Changing a nanobody's interface with a UPF0033 domain protein

The surface this nanobody covers is a patch of beta strands, extending to a nearby helix and the loop at the target's N-terminus. It mixes acidic and polar side chains with hydrophobic ones and offers exposed backbone for hydrogen bonding. The target is a UPF0033 domain-containing protein from Betaproteobacteria. Every structure and effect on binding described here is a computed estimate, and none has been measured.

Target sequence: MSEPHSDETLDVIGLNCPMPILRAKKALAAMEAGKILKVLATDKNAPDDFAAFCRQTGHQLLQVHNGEDGVMQMWVKHR

Starting nanobody: QVQLVESGGGLVQPGGSLRLSCVASGFTSDYVLDNWFRQAPGKEREFVAGVYRKRDAPYYADSVKGRFTVSRDDAKNTVYLQMNSLKPEDTGVYYCKRDGNRTSGNLWGQGTQVTVSS

In silico complex, binder last:
Amino acid sequence: MSEPHSDETLDVIGLNCPMPILRAKKALAAMEAGKILKVLATDKNAPDDFAAFCRQTGHQLLQVHNGEDGVMQMWVKHR
Amino acid sequence: QVQLVESGGGLVQPGGSLRLSCVASGFTSDYVLDNWFRQAPGKEREFVAGVYRKRDAPYYADSVKGRFTVSRDDAKNTVYLQMNSLKPEDTGVYYCKRDGNRTSGNLWGQGTQVTVSS
């Protein structure tokens, strides 16, 4: 359906735990509140890891899209 | 500077076909994803299709799956959208978008009009 707006895209395709979270944390730390990071990942744990990360940090996991090609797209809004 | 230019839009009858092109001019060394979006009058812009730089497996919105094909020609720095079996609901302005990694930024084309009508 509609894709959320995003301000930056983070490519973590091919990276496994903990690298997607570590890279997203670094990216979000450099972004202003309310900005949205689109994350491209292939680690099957990424959706659960990002849900937990957002709960812990107060960021908002707006949407997760699981692609048939094994690439997951996640939109994270900086608190 | 990198610039995206769409072409190939036009007026076509239902059941017809069109092929859109998106040429990226300039230097484009750090991009991760090429996309097509569309926007009908009075509606939000919606995702149509995409292809990752690191993967040769395109993905599609449900509404166009099986009818549209996205492809990439790296030698020409061009992304295509082949649209078959066109329907009136496919009418809109089609935009290409290139996602850069992190702060490399996102680029949008200016759009090309597609009209499907009798």

Residues are numbered sequentially along each chain, without an antibody numbering scheme. At the start, the binder's CDR1 and CDR2 cover target D11, I13, L40, V71 and Q73, while CDR3 runs along target E8 to D11. Changes always refer to the binder. Each variant is built on and compared with the baseline, the best design so far.

The predicted binding outcome for N101T, with the starting design as the point of comparison, is a gain. In CDR3, N101 hydrogen bonds to the backbone of target D11, whereas threonine only grazes target E8 and T9. Elsewhere, binder L33 meets target L40 and binder K97 forms a salt bridge with target E3, but binder R102 loses its salt bridge to E8 and its backbone pairing with T9. These mixed shifts do not clearly explain the gain. N101T enters the baseline.

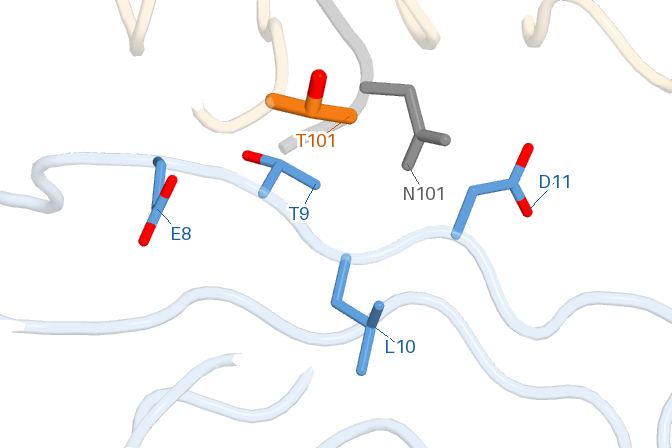
N101T beside target E8, T9, L10 and D11, with the old side chain in gray, the new one in orange and target residues in blue. These views use one predicted model apiece and draw its polar contacts as dashes; the text counts only contacts that most of the models share.

The D99E/R102F/N106H variant is predicted to bind the target far less avidly than the baseline. All three changes lie in CDR3. E99 keeps the aspartate's salt bridge to target K38. F102 touches target E8 but loses the arginine's contact with A30, and H106 holds target S6 and T9 while giving up D7 and E8. A looser fit along this stretch may be responsible, though no single change can be blamed.

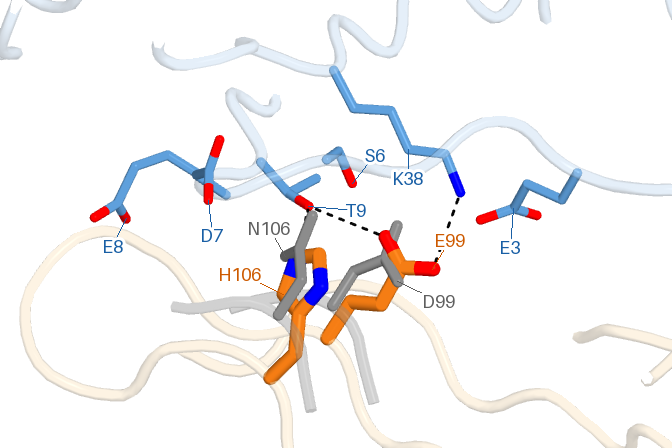
N106H and D99E with target E3, S6 to T9 and K38.

Within the binder, the Y52N change sharply decreases its predicted affinity for the target. In CDR2, Y52 lies against target I13, L40 and V71 and hydrogen bonds to Q73. With asparagine, the binder cannot be placed reliably. The small amide probably can neither cover that hydrophobic patch nor reach Q73, and tyrosine stays.

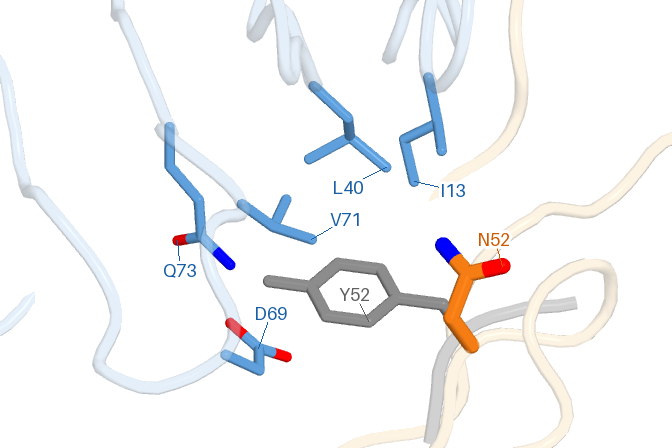
Y52N laid onto the baseline pose, with target I13, L40, V71 and Q73.

Consider N106Q. Relative to the baseline, the modelled affinity of this binder is lowered. Glutamine still hydrogen bonds to target S6 and T9, but the asparagine's packing against D7 and E8 disappears, along with bonds to the D7 and T9 backbone. The extra methylene may put the amide out of register with this segment. The change is dropped.

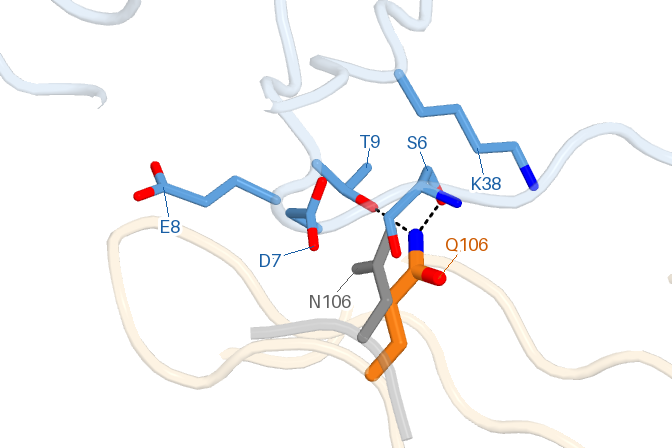
N106Q with target S6 to T9 and K38.

Annotation for Y52F/R102F/N106H: predicted to be strongly affinity-reducing. The variant has no dependable bound structure, so its new contacts are unknown. It removes the hydroxyl that bonds to target Q73 while altering two CDR3 residues that touch target E8, and their effects cannot be separated.

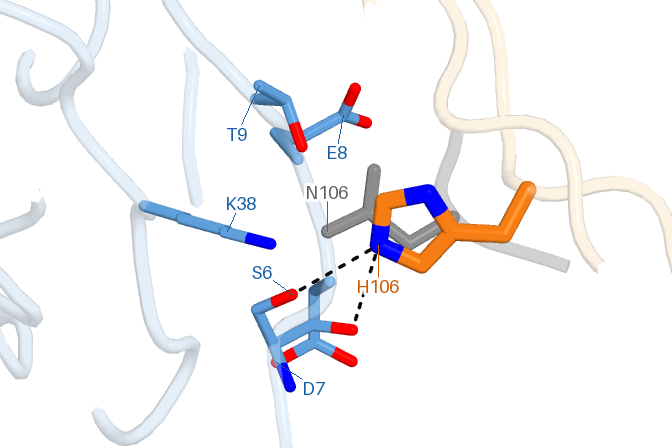
N106H with target S6 to T9 and K38.

The computed binding outcome for R55G/D56G/N106Q, set against the baseline, is a large loss. In CDR2, R55 hydrogen bonds to the backbone of target D69, while D56 has no steady partner. The variant's position on the target is uncertain. Adjacent glycines may make the loop too flexible, adding to the cost already seen for N106Q.

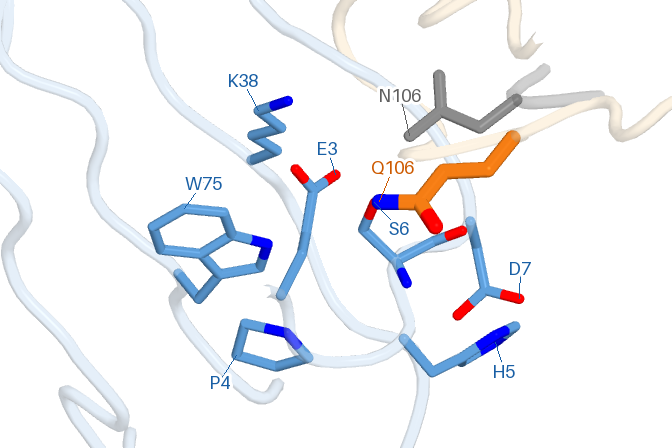
N106Q laid onto the baseline pose, with target E3 to D7, K38 and W75.

The R102F/S104G variant is expected to bind much less avidly than the baseline. R102 reaches target E8 and A30, whereas S104, also in CDR3, makes no consistent contact. No convincing complex emerges. Glycine could loosen the loop that presents residue 102, but this pair does not reveal which change is at fault.

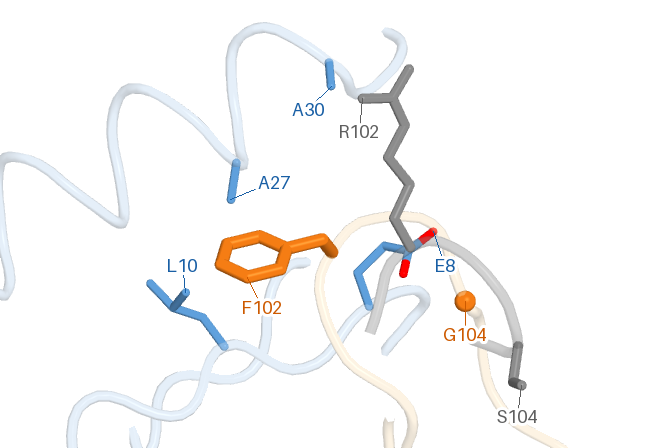
R102F and S104G with target E8, L10, A27 and A30.

Within the binder, the K97Y/D99S/N106H changes greatly decrease its modelled affinity. They remove the CDR3 salt bridges from K97 to target E3 and from D99 to target K38, and the binding mode becomes unclear. Losing these charge pairs may outweigh any relief from separating binder K97 and the similarly charged K38.

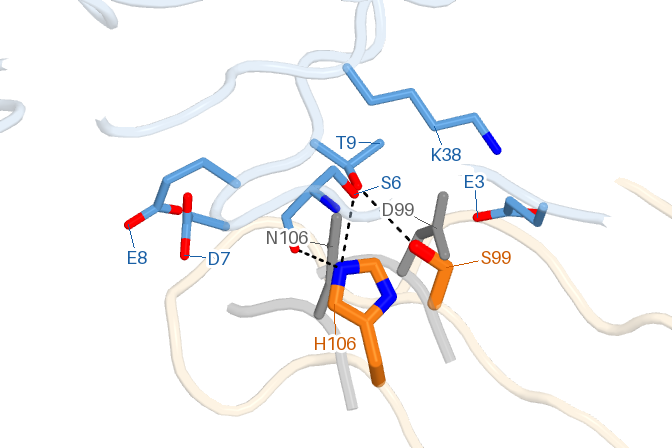
N106H and D99S with target E3, S6 to T9 and K38.

Consider Y52F/S104G. Relative to the baseline, the predicted affinity is lowered a great deal. Phenylalanine preserves the ring but cannot hydrogen bond to target Q73, and glycine frees the CDR3 backbone. Either could matter, and there is no trustworthy structure to distinguish them.

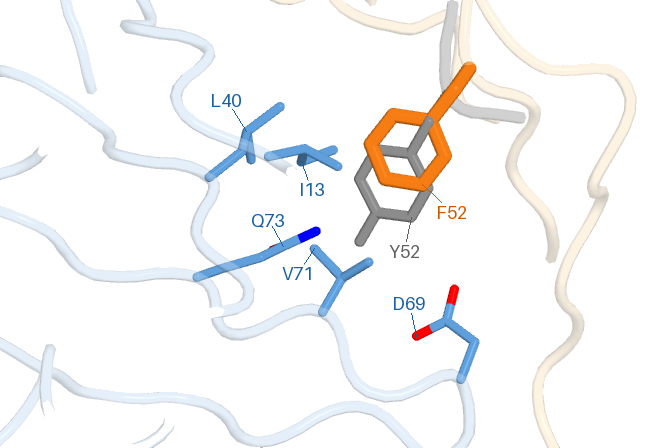
Y52F laid onto the baseline pose, with target I13, L40, V71 and Q73.

Annotation for Y52F/N106H: strongly affinity-reducing in the prediction. F52 still covers target I13, L40 and V71, but it touches Q73 without a hydrogen bond. H106 contacts target S6, D7 and E8 and loses the asparagine's bonds to T9. Every variant lacking the tyrosine hydroxyl has fared badly, which suggests that it matters, although Y52F is not tested alone.

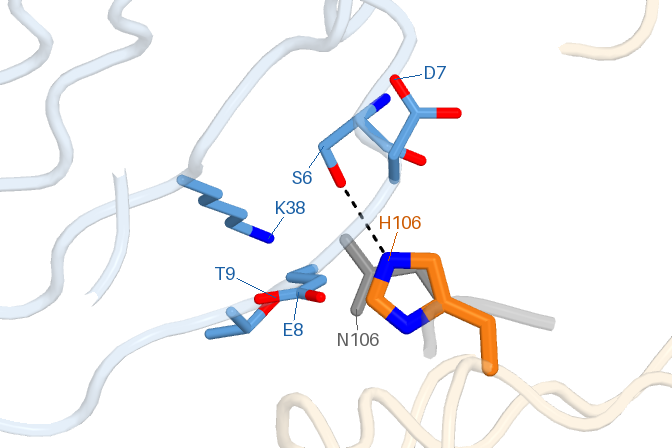
N106H with target S6 to T9 and K38.

For K97F/T101L/N106D, the expected binding outcome against the baseline is a heavy loss. The binder finds no well-defined placement. F97 cannot form the salt bridge to target E3, L101 adds hydrophobic bulk by a polar strand, and D106 brings negative charge toward target D7 and E8. Each is a plausible cost. The baseline still carries only N101T.

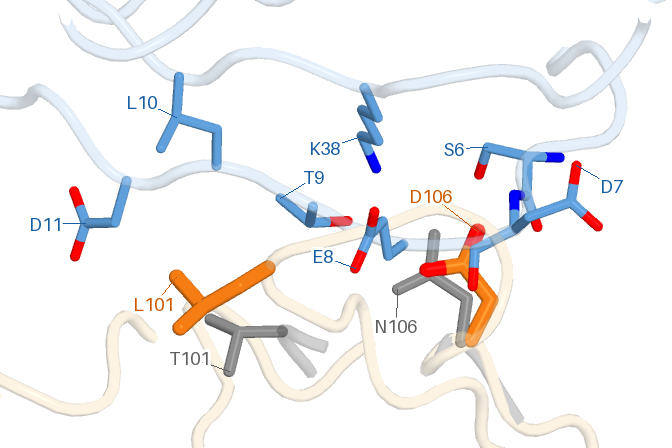
N106D and T101L laid onto the baseline pose, with target S6 to D11 and K38.

The N35Q/T101N/R102F variant is predicted to bind more avidly than the baseline. In CDR1, N35 has no steady contact, but the longer glutamine hydrogen bonds to target E3 and K38. Restoring N101 recovers the bond to the backbone of target D11. F102 pairs its backbone with target T9 and nestles among E8, L10, A27, M31 and L37, a largely hydrophobic site well suited to a ring.

Earlier variants containing R102F fare poorly, so its value may depend on the changes that accompany it. Credit belongs to the combination, which becomes the baseline.

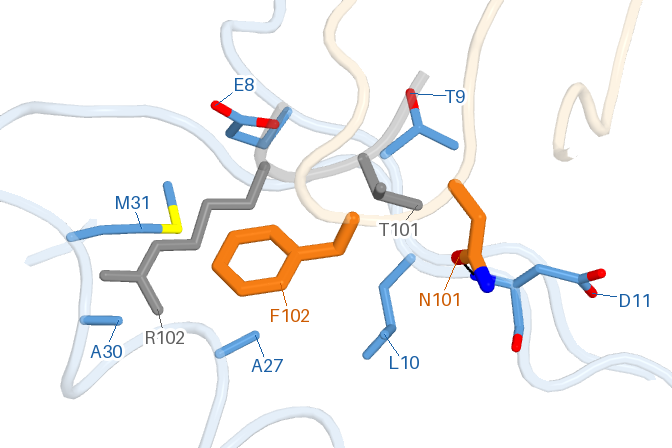
R102F and T101N with target E8 to D11, A27, A30 and M31.

Within the binder, the T103P/N106H changes greatly increase its predicted affinity. In this baseline, N106 bonds only to target T9. Histidine bonds to both the side chain and backbone of T9 and also lies along target S6, D7 and E8. P103, like the threonine before it, just brushes E8, so any benefit from proline may come from stiffening CDR3.

Binder N101 now also packs against target D11, while K97 loses its salt bridge to target E3. Since N106H also appears in earlier losses, the surrounding loop may determine how well histidine fits. Both changes are carried forward.

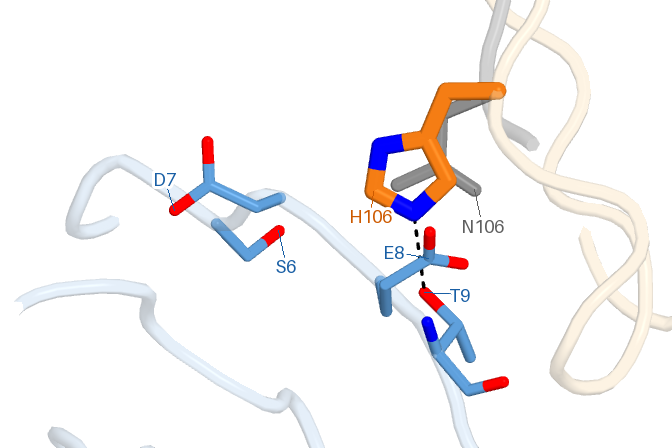
N106H with target S6, D7, E8 and T9.

Consider V32I/K54R. Relative to the baseline, the computed affinity is lowered. In CDR1, isoleucine extends the valine's contact with target D11 to T9 and L40. In CDR2, arginine keeps the salt bridge to D11 but trades the lysine's packing on D11 and I13 for a bond to the I13 backbone. Added contacts need not mean a better fit, and the larger side chains may crowd this area. Neither is kept.

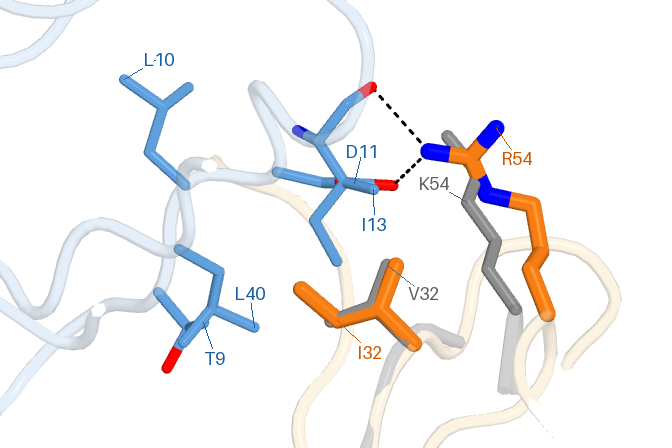
V32I and K54R with target T9, L10, D11, I13 and L40.

Annotation for L33I/K54R: expected to be affinity-reducing. L33 in CDR1 lightly touches target K38 and Q73, and isoleucine retains only the touch on Q73. R54 forms the salt bridge and contacts target I13, but again lacks the lysine's packing on D11. That shared feature hints that lysine fits better, without isolating the cause. The baseline stands.

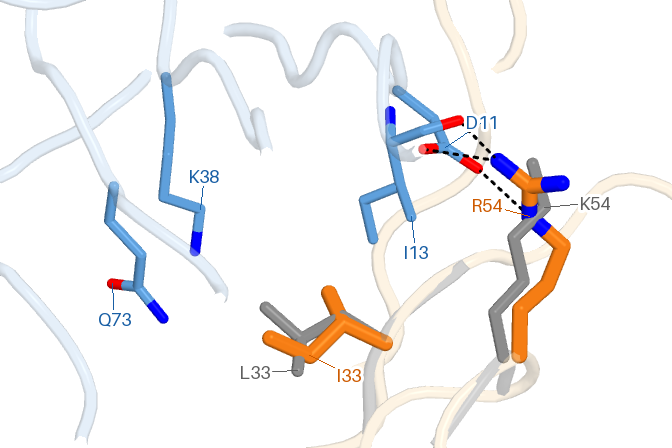
K54R and L33I with target D11, I13, K38 and Q73.

The modelled binding outcome for F102L, compared with the baseline, is a loss. Leucine preserves the backbone bond with target T9 and the packing on E8, A27 and M31, but no longer reaches A30. In this setting, the broader phenyl ring probably fills the space between strand and helix more completely, and it is retained.

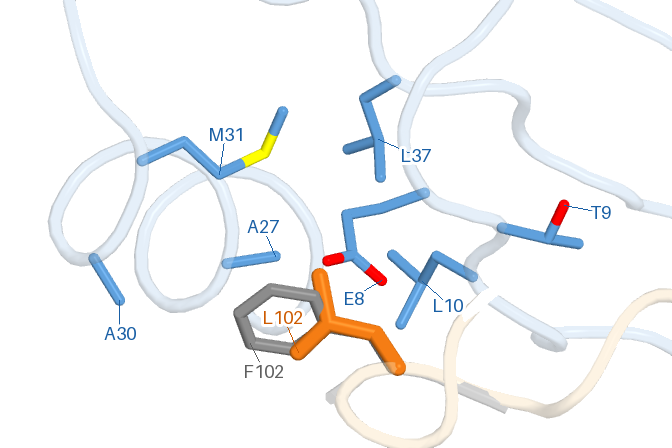
F102L with target E8 to L10, A27, A30, M31 and L37.

The R55S/Y59D/F102P variant is expected to bind far less avidly than the baseline. It shortens the CDR2 residues that pack on target V71 and bond to Q73, respectively. Proline at 102 removes both the aromatic ring and the backbone NH available for pairing with target T9. The complex cannot be modelled with confidence, plausibly because both loops lose their hold. These changes are discarded.

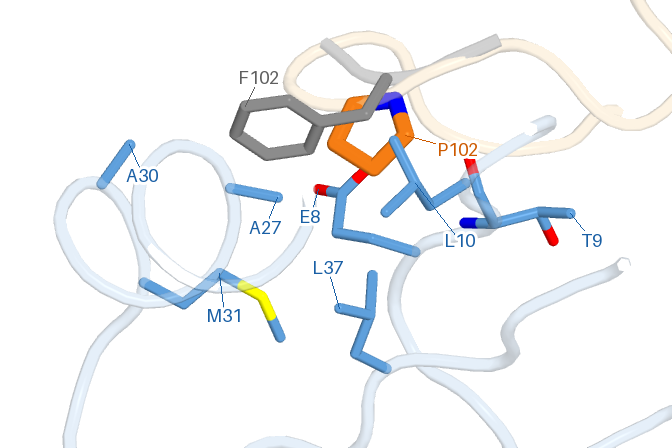
F102P with target E8 to L10, A27, A30, M31 and L37.

The best design overall is the baseline established by T103P/N106H. It differs from the start by N35Q/R102F/T103P/N106H, with position 101 back to asparagine. It is predicted to bind far better than the starting nanobody, and its interface is modelled with confidence.

Final nanobody: QVQLVESGGGLVQPGGSLRLSCVASGFTSDYVLDQWFRQAPGKEREFVAGVYRKRDAPYYADSVKGRFTVSRDDAKNTVYLQMNSLKPEDTGVYYCKRDGNFPSGHLWGQGTQVTVSS

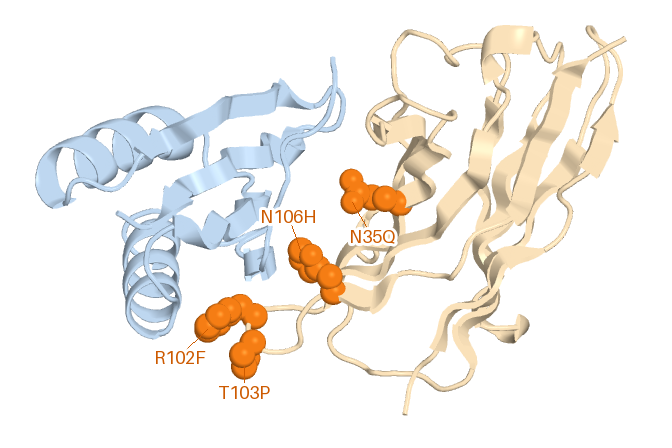
The final complex, with the target in pale blue, the binder in pale orange and side chains that differ from the start as orange spheres.

For this target, the predictions favor a CDR3 that follows target S6 to D11 closely. Binder 102 pairs its backbone with target T9 and is best served, in the final loop, by an aromatic ring reaching A27, A30 and M31. Binder H106, introduced together with P103, covers target S6 to T9. Position 101 supplies a small polar side chain, with asparagine bonding to the backbone of target D11.

Across the strands, the predictions favor tyrosine at binder 52, combining a ring for target L40 and V71 with a hydroxyl for Q73. The preferred design also pairs binder K54 with target D11, D99 with target K38, Q35 with target E3 and K38, and Y59 with target Q73, though these are not tested singly.

The clearest changes to avoid, on these predictions, are a small amide at 52, glutamine at 106 and leucine in place of F102. Combinations that remove the Y52 hydroxyl, put glycine into the loops, strip out salt bridges or swap K54 for arginine are also disfavored, with less certainty about which change is responsible.